# Redesigning a minibinder against a histone acetyltransferase

The target was a histone acetyltransferase from Opisthokonta, possibly a single domain of it.

Target sequence: IEIGQYEVATWYTSPYPNEYSMCTKLYICEFCLKYMKSHDSLANHLNKCDYYNPPGVEIYNSGNISIYEVDGNINKTFCQNLCLLAKLFLQHKTLYHDVEPFLFYILTVKDARGKHIVGYFSKEKYCIQKFNLSCLMTLPQYQRQGFGRFLIGFSYLLSKKEGVPGSPEKPLSDLGRLSYQAYWKDALVQCFVNQMRINVSKNEISIQDISDITAMIPQDIITTLESMNMIGKLNEK

Starting binder: DDDLRIKFERKGGVYTMTTTYDGLVKTSTVELDDDGDLVSASVYDSDDDDDDDDDDNLLFILFLLEIVREYNDVVNN

The two are predicted to dock like this:
């Protein structure tokens, strides 16, 4: 595909309409995510497209980095196009058209040309299992720059604001699992560093205390501690 | 399964982390010099029937060391 100033090799097939699936190269507007068959079609589109950022509400801004909350029911076409784009780089993504139950949290970086989409995560508006993230994608050209970790962190920030611990929807991809393992470890390290600084009358921290601070569910906390051998295998009997 | 307790103790350059989970106790102690280099490390585990402690103890020590070094970075700016 070609998106913005980048030409990016795809990792997986996405269910674009048949006429687009036959193309050797797909041209995607970096702002509205409209897909096209040729460079000329993209050039004509860019003359007419008035998007310089994602639709929806900017809910976070720090310097050049912004997060937009986009409602799948309000901006259905944009969210469907985002899901089709994401599937090119996600092995297990299965939902592309029924985006109405989801909020999409889109990470952008700003320069003189606008706010360029870097990646996103999705979250169900009403989730019985209390998942705080359903799908996570960082575009290949933006990977290994900390943006995936930032998105994971933001999903937990939302859980903290809701007052309910959260966890990503399973199953995780191999890359997703590694990213969450690293995030969870770092979250626990920061939690324990702060505990060492406080030096109050209570010098112990419980699993509930950790969950309250990190918004991680107890199972994810225990799994992470087991991976560091801070606790033994207690469920073998 | 919700009986996890973690205790941190600091005395000079000596740092101790004690984990109590489901009645089992693990304690890791590390000593750092003024430059942040490891002087000594030890692990105590209340479970006596474990035959493969060396790899498990190393991971436990390394995790405590990571916490302590991050703590010292925060304190020293």
């Amino acid at each position: 595909i070609e998106i913005g100033q980048y030409e990016v090799a795809t990792w997986y097939t996405s269910p674009y309409p048949n006429e687009y699936s036959m193309c050797t190269k797909l041209y995607i507007c970096e702002f509205c995510l409209k897909y096209m068959k040729s460079h000329d079609s993209l050039a004509n589109h860019l003359n007419k497209c008035d998007y310089y950022n994602p639709p929806g509400v900017e809910i976070y801004n720090s310097g050049n980095i912004s997060i937009y909350e986009v409602d799948g029911n309000i901006n259905k076409t944009f969210c469907q196009n985002l899901c089709l784009l994401a599937k090119l780089f996600l092995q297990h993504k299965t939902l592309y058209h029924d985006v109405e139950p989801f909020l999409f949290y889109i990470l952008t970086v700003k320069d003189a040309r606008g706010k360029h989409i870097v990646g996103y995560f999705s979250k169900e508006k009403y989730c019985i299992q209390k998942f705080n993230l359903s799908c996570l994608m960082t575009l290949p050209q933006y990977q290994r720059q900390g943006f995936g970790r930032f998105l994971i962190g933001f999903s937990y920030l939302l859980s903290k604001k809701e007052g309910v611990p959260g966890s990503p929807e399973k199953p995780l991809s191999d890359l997703g699992r590694l990213s969450y393992q690293a995030y969870w470890k770092d979250a626990l390290v920061q939690c324990f560093v702060n505990q060492m600084r406080i030096n109050v009358s209570k010098n112990e921290i419980s699993i509930q205390d950790i969950s309250d601070i990190t918004a991680m569910i107890p199972q994810d906390i225990i799994t992470t501690l087991e991976s560091m051998n801070m606790i033994g295998k207690l469920n073998e009997k | 399964d919700d009986d996890l307790r973690i205790k941190f103790e600091r005395k000079g350059g000596v740092y101790t982390m004690t984990t109590t989970y489901d009645g089992l106790v693990k304690t890791s102690t590390v000593e750092l010099d003024d430059d942040g280099d490891l002087v000594s490390a030890s692990v105590y585990d209340s479970d006596d029937d474990d035959d493969d402690d060396d790899d498990d103890n190393l991971l436990f020590i390394l995790f405590l060391l990571e916490i302590v070094r991050e703590y010292n970075d925060v304190v020293n700016n």

All structures and outcomes here were predicted by computer, and none was measured in a binding experiment.

## D55N

D55, in the binder's helix, had no steady contact with the target. Replacing it with asparagine was predicted to be harmless. N55 made no lasting contact either, so the charge probably mattered little there. The starting design remained the parent sequence.

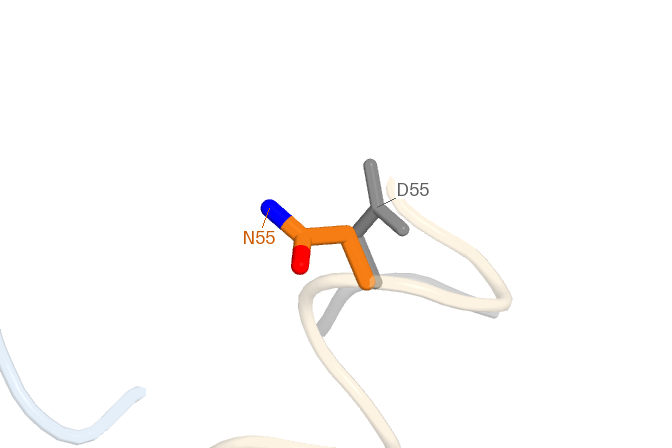
D55N, with the old side chain in gray and the new one in orange; target residues, blue in the close-ups, are too distant to appear here. Each close-up shows one of several predicted models, with close polar atoms joined by dashes; the discussion ignores those that don't recur across predictions.

## K7R, L59F, F60Y and I67L

In the binder's first strand, K7 rested against target N203. In the helix, L59 grazed target S227, M228 and N229, F60 lay against target M230, and I67 met target V189 and F192.

This variant ranked worse and was dropped. The model could not place it on the target with confidence, leaving no reliable contacts to explain the loss or implicate any one substitution.

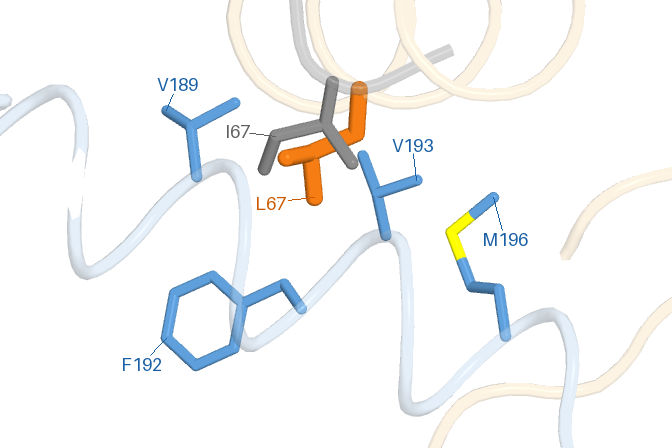
I67L beside target V189, F192, V193 and M196.

## I6M

Binder I6 hydrogen-bonded through its backbone to target I205, while its side chain nestled among target F192, I205, L225 and M230. Methionine was expected to reduce affinity, and was not kept.

M6 preserved the backbone bond but packed only against F192. Binder L4 also lost target L225, and binder F63 lost target K185. A compact, branched side chain probably suited this strand position better than a long, flexible one.

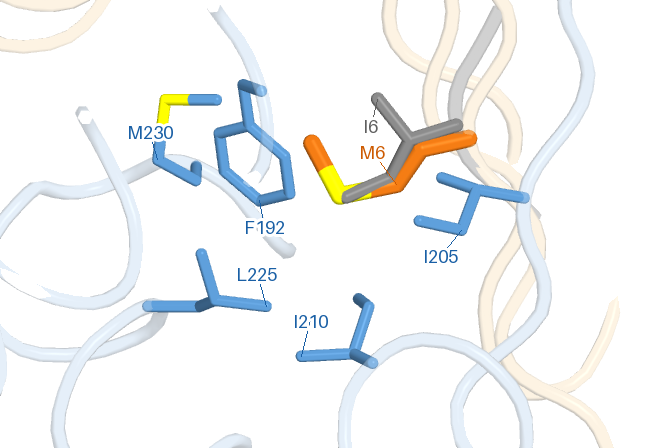
I6M among target F192, I205, I210, L225 and M230.

## R5K, K7E, D56E and F63M

Binder R5 touched target E204 and S206, K7 touched target N203, and D56 touched target N229. The ring of binder F63 spanned target K185, V189, F192, M228 and M230.

The prediction put this variant level with the parent sequence, which stayed. K5 formed a salt bridge with target E204, but E7 brought a like charge near that same residue. E56 had no steady partner, and M63 kept only the two target methionines, while binder I67 gained target M196 and M230. Gains and losses may have cancelled.

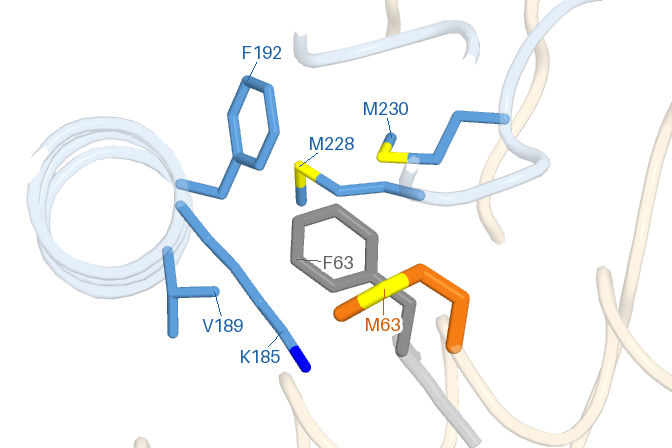
F63M with target K185, V189, F192, M228 and M230.

## D2N

D2, in a loop at the binder's N-terminus, only brushed target I207. Asparagine made no real difference to the prediction and was not adopted. Its contact was just as faint, suggesting that the interface depended little on this position.

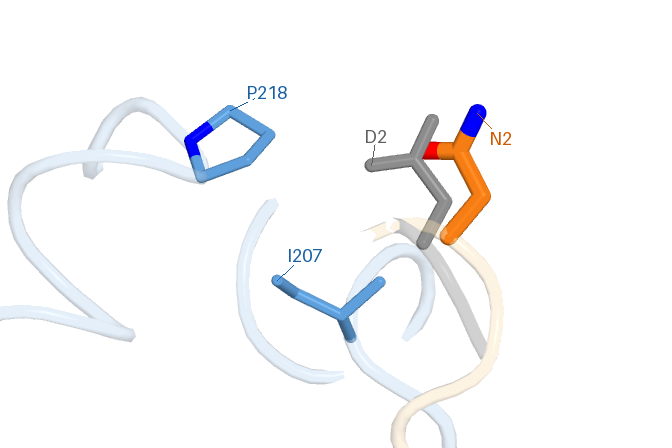
D2N near target I207 and P218.

## F8W, Y21N, L24F and Y71D

Binder F8 sat against target F192, Q195 and M196, and Y21 against target I222, I231 and L234. Binder L24 skimmed target L234, while Y71 covered target V193, M196 and R197.

The variant came out far behind in the prediction and was discarded. No trustworthy binding arrangement emerged. Trading two tyrosines for small polar residues plausibly stripped away hydrophobic packing, and tryptophan may have been too bulky, but these effects could not be separated.

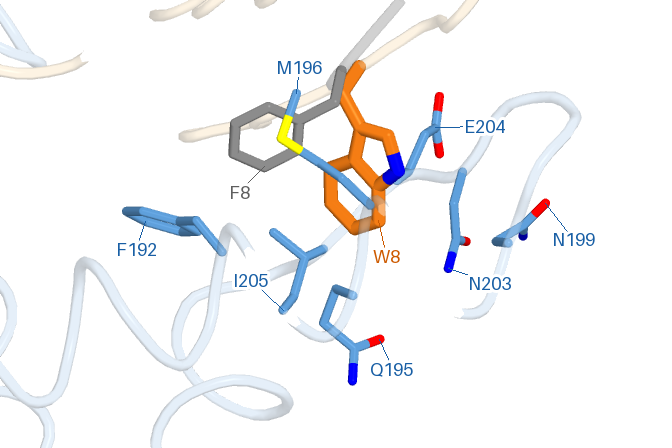
F8W with target F192, Q195, M196, N199, N203, E204 and I205.

## L4R

L4, in the binder's first strand, made a backbone hydrogen bond with target I207 and packed against I207 and L225. Arginine was predicted to be harmless but no better, so leucine stayed.

R4 lost the backbone bond and lay along target I207, I222 and I231, while binder R10 gained a hydrogen bond to the backbone of target M196. Arginine's long aliphatic stem may have stood in for leucine.

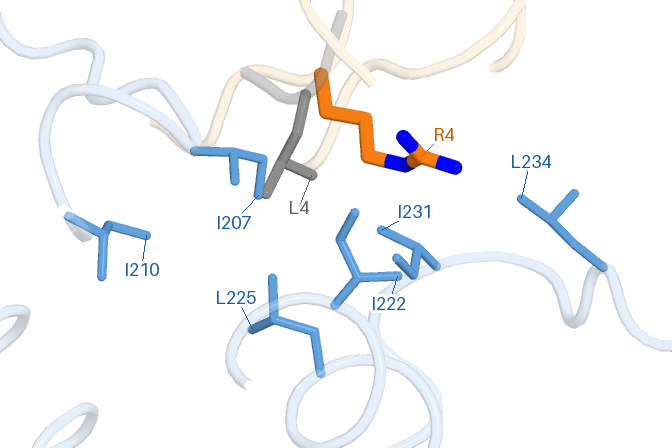
L4R with target I207, I210, I222, L225, I231 and L234.

## R10L and E70D

Binder R10 made only glancing contact with target M196. E70, in the binder's helix, leaned on target V189 and V193 and hydrogen-bonded to target Q190.

The pair ranked about the same as the parent sequence and was set aside. L10 remained peripheral, and the shorter D70 lost the hydrogen bond and scarcely reached the valines. The glutamate's contacts therefore seemed dispensable.

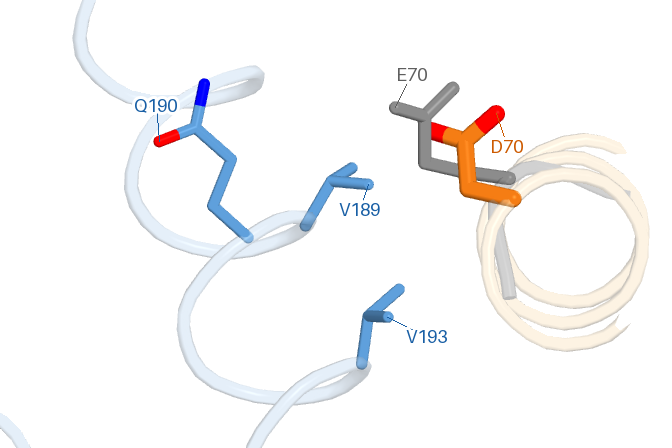
E70D facing target V189, Q190 and V193.

## Y21F, D55E, D56L and F63I

Binder Y21 contacted target I222, I231 and L234, D55 had no steady partner, and D56 touched target N229. Binder F63 bridged the target's K185, V189 and F192 on one side and M228 and M230 on the other.

Predicted affinity was essentially unchanged, and the parent sequence stood. F21 kept all the tyrosine's partners, suggesting that the hydroxyl was unnecessary, and E55 still made no steady contact. L56 added a backbone hydrogen bond to target N229, whereas I63 reached only the methionines. One may have offset the other.

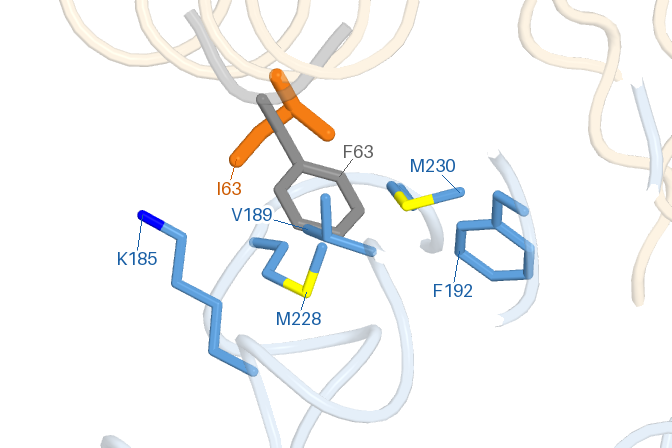
F63I with target K185, V189, F192, M228 and M230.

## D56L and E70K

In the binder's helix, D56 rested on target N229, and E70 met target V189, Q190 and V193. Together, these substitutions were expected to enhance affinity, and the variant became the parent sequence.

L56 again packed against N229 and hydrogen-bonded to it through the backbone. K70 kept only V189. Removing two acidic residues from a very acidic binder may have eased repulsion, including with target D186, though neither substitution was tested alone.

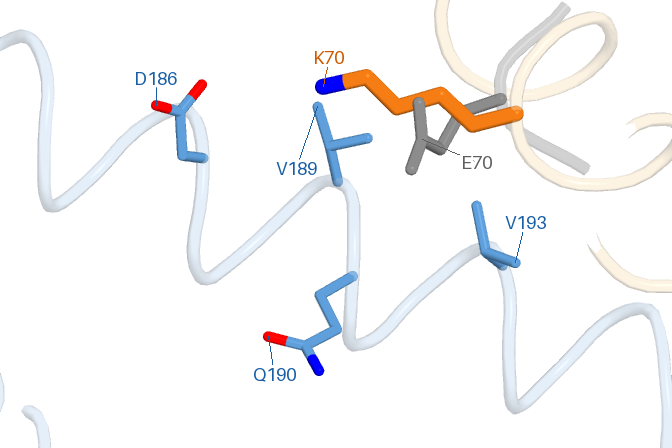
E70K with target D186, V189, Q190 and V193.

## D22E and L56K

Binder D22, in a loop, had no steady contact in the new parent sequence, and L56 held target N229. This variant came out neither ahead nor behind in the prediction and was not retained.

E22 just reached target N235, and K56 reproduced both of leucine's interactions. Since the hydrogen bond used the backbone, position 56 apparently did not need leucine specifically.

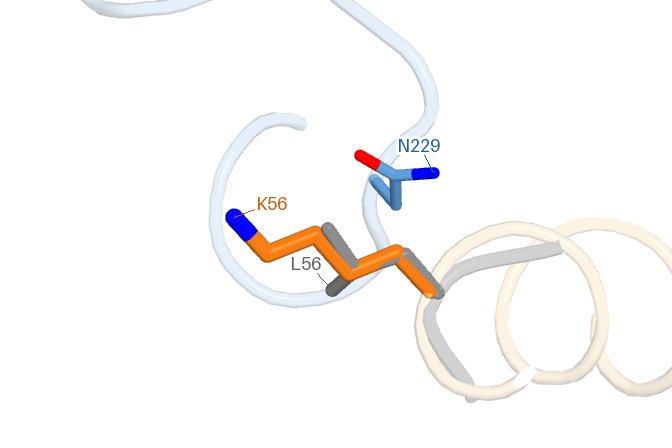
L56K next to target N229.

## I67V

Binder I67 faced V189, F192 and V193 on a target helix. Shortening it to valine was predicted to be helpful, and the substitution was carried forward.

V67 kept the same partners. Elsewhere, binder L4 regained its backbone bond with target I207 and reached I222, and binder D22 touched target L234, although I6 lost target M230. The smaller side chain may have let the binder settle better, but the contacts offered no firm explanation.

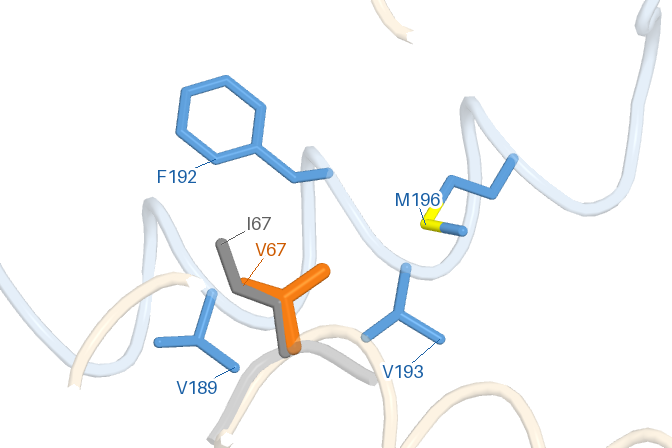
I67V against target V189, F192, V193 and M196.

## R5D, D22L, F63H and E66V

Binder R5 lay against target E204, and D22 against target L234. Binder F63 contacted target K185, L188, V189, F192, M228 and M230, while E66 formed a salt bridge with K185, touched V189 and sat near the like-charged D186.

The combination was predicted to be harmful and was rejected. L22 kept L234, but D5 set a negative charge beside E204, H63 retained only M228, and V66 lost the salt bridge. Earlier variants had tolerated nonpolar replacements at position 63, so histidine's polarity may have contributed, along with the poorer charge pairing.

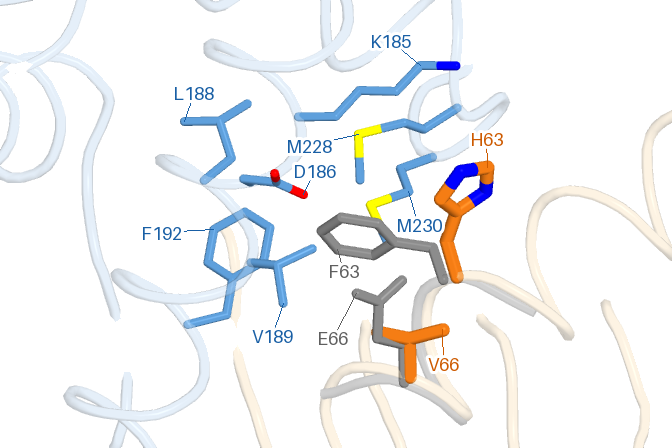
F63H and E66V with target K185, D186, L188, V189, F192, M228 and M230.

## I6V and N72L

Binder I6 packed against target F192, I205 and L225 and shared a backbone bond with I205. N72, in the binder's helix, had no steady target contact. The variant ranked better and took over as the parent sequence.

V6 gave up L225 but kept the rest, and L72 made no lasting contact. Unlike methionine, valine preserved the beta branching that favors strands, while leucine generally suits helices better than asparagine does. Either could have helped, and the contacts alone did not explain the gain.

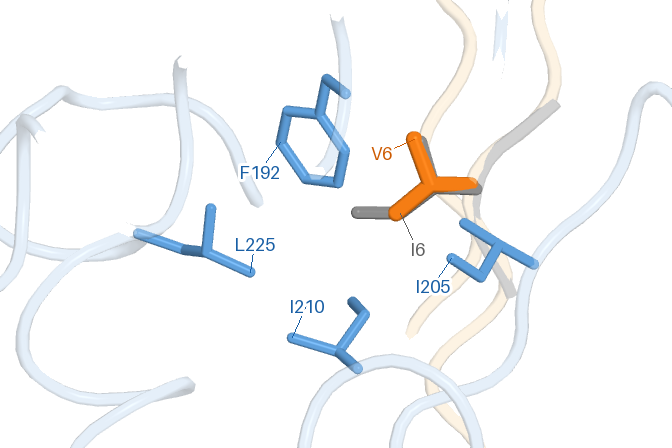
I6V among target F192, I205, I210 and L225.

## D2N, G13N, T19V and L64F

Binder D2 grazed target I207, while G13 and L64 had no steady target partners. T19, in the binder's second strand, hydrogen-bonded to the backbone of target M230 and touched I231.

This variant came out ahead in the prediction, and all four substitutions were kept. V19 exchanged the hydrogen bond for packing against M230, which binder M17 and K26 now also touched. N2 remained marginal, and N13 and F64 had no steady target contacts. Tighter packing around M230 was a plausible cause, although no variant isolated T19V.

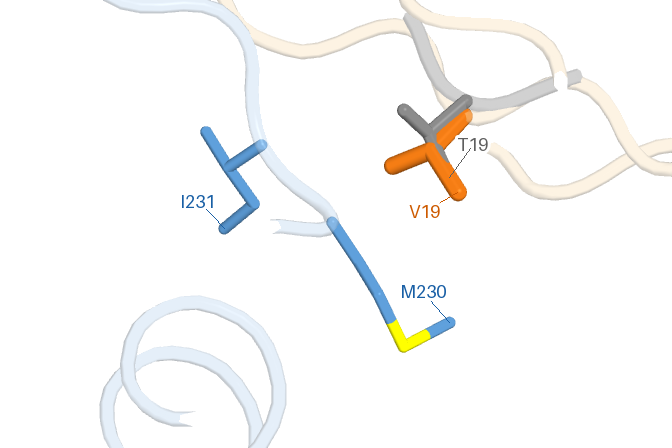
T19V beside target M230 and I231.

## The resulting design

That last variant was the best overall. It carried D2N, I6V, G13N, T19V, D56L, L64F, I67V, E70K and N72L, and ranked far better than the start, with a confidently predicted interface.

Final binder: DNDLRVKFERKGNVYTMTVTYDGLVKTSTVELDDDGDLVSASVYDSDDDDDDDDDLNLLFILFFLEVVRKYLDVVNN

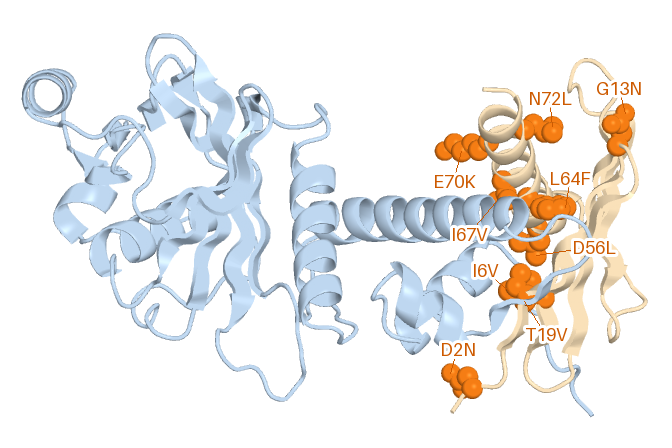
The final complex, with the target in pale blue, the binder in pale orange and side chains that differ from the start as orange spheres.

## What this target wants

The predictions favored a binder strand paired with the target's, with backbone bonds from binder positions 4, 6 and 8 to target I207, I205 and N203. Position 6 did best with a compact, beta-branched side chain, and a basic residue at 5 complemented target E204.

The modelled hydrophobic center was target F192, surrounded by binder V6, F8, M17, F63 and V67, with valine preferred over isoleucine at 67. Binder M17, V19, F60 and F63 covered target M230, while aromatic rings at 21 and 71 covered the I222 and M196 patches. At the edges, binder E66 paired with target K185, and K26 and the backbone of position 56 bonded to target N229. Leucine or lysine served at 56, and the best designs had lysine at 70.

The clearest thing to avoid was methionine at 6. With less certainty, because they came in groups, the predictions also disfavored polar replacements at 21, 63 and 71, an acid at 5, and losing the salt bridge at 66.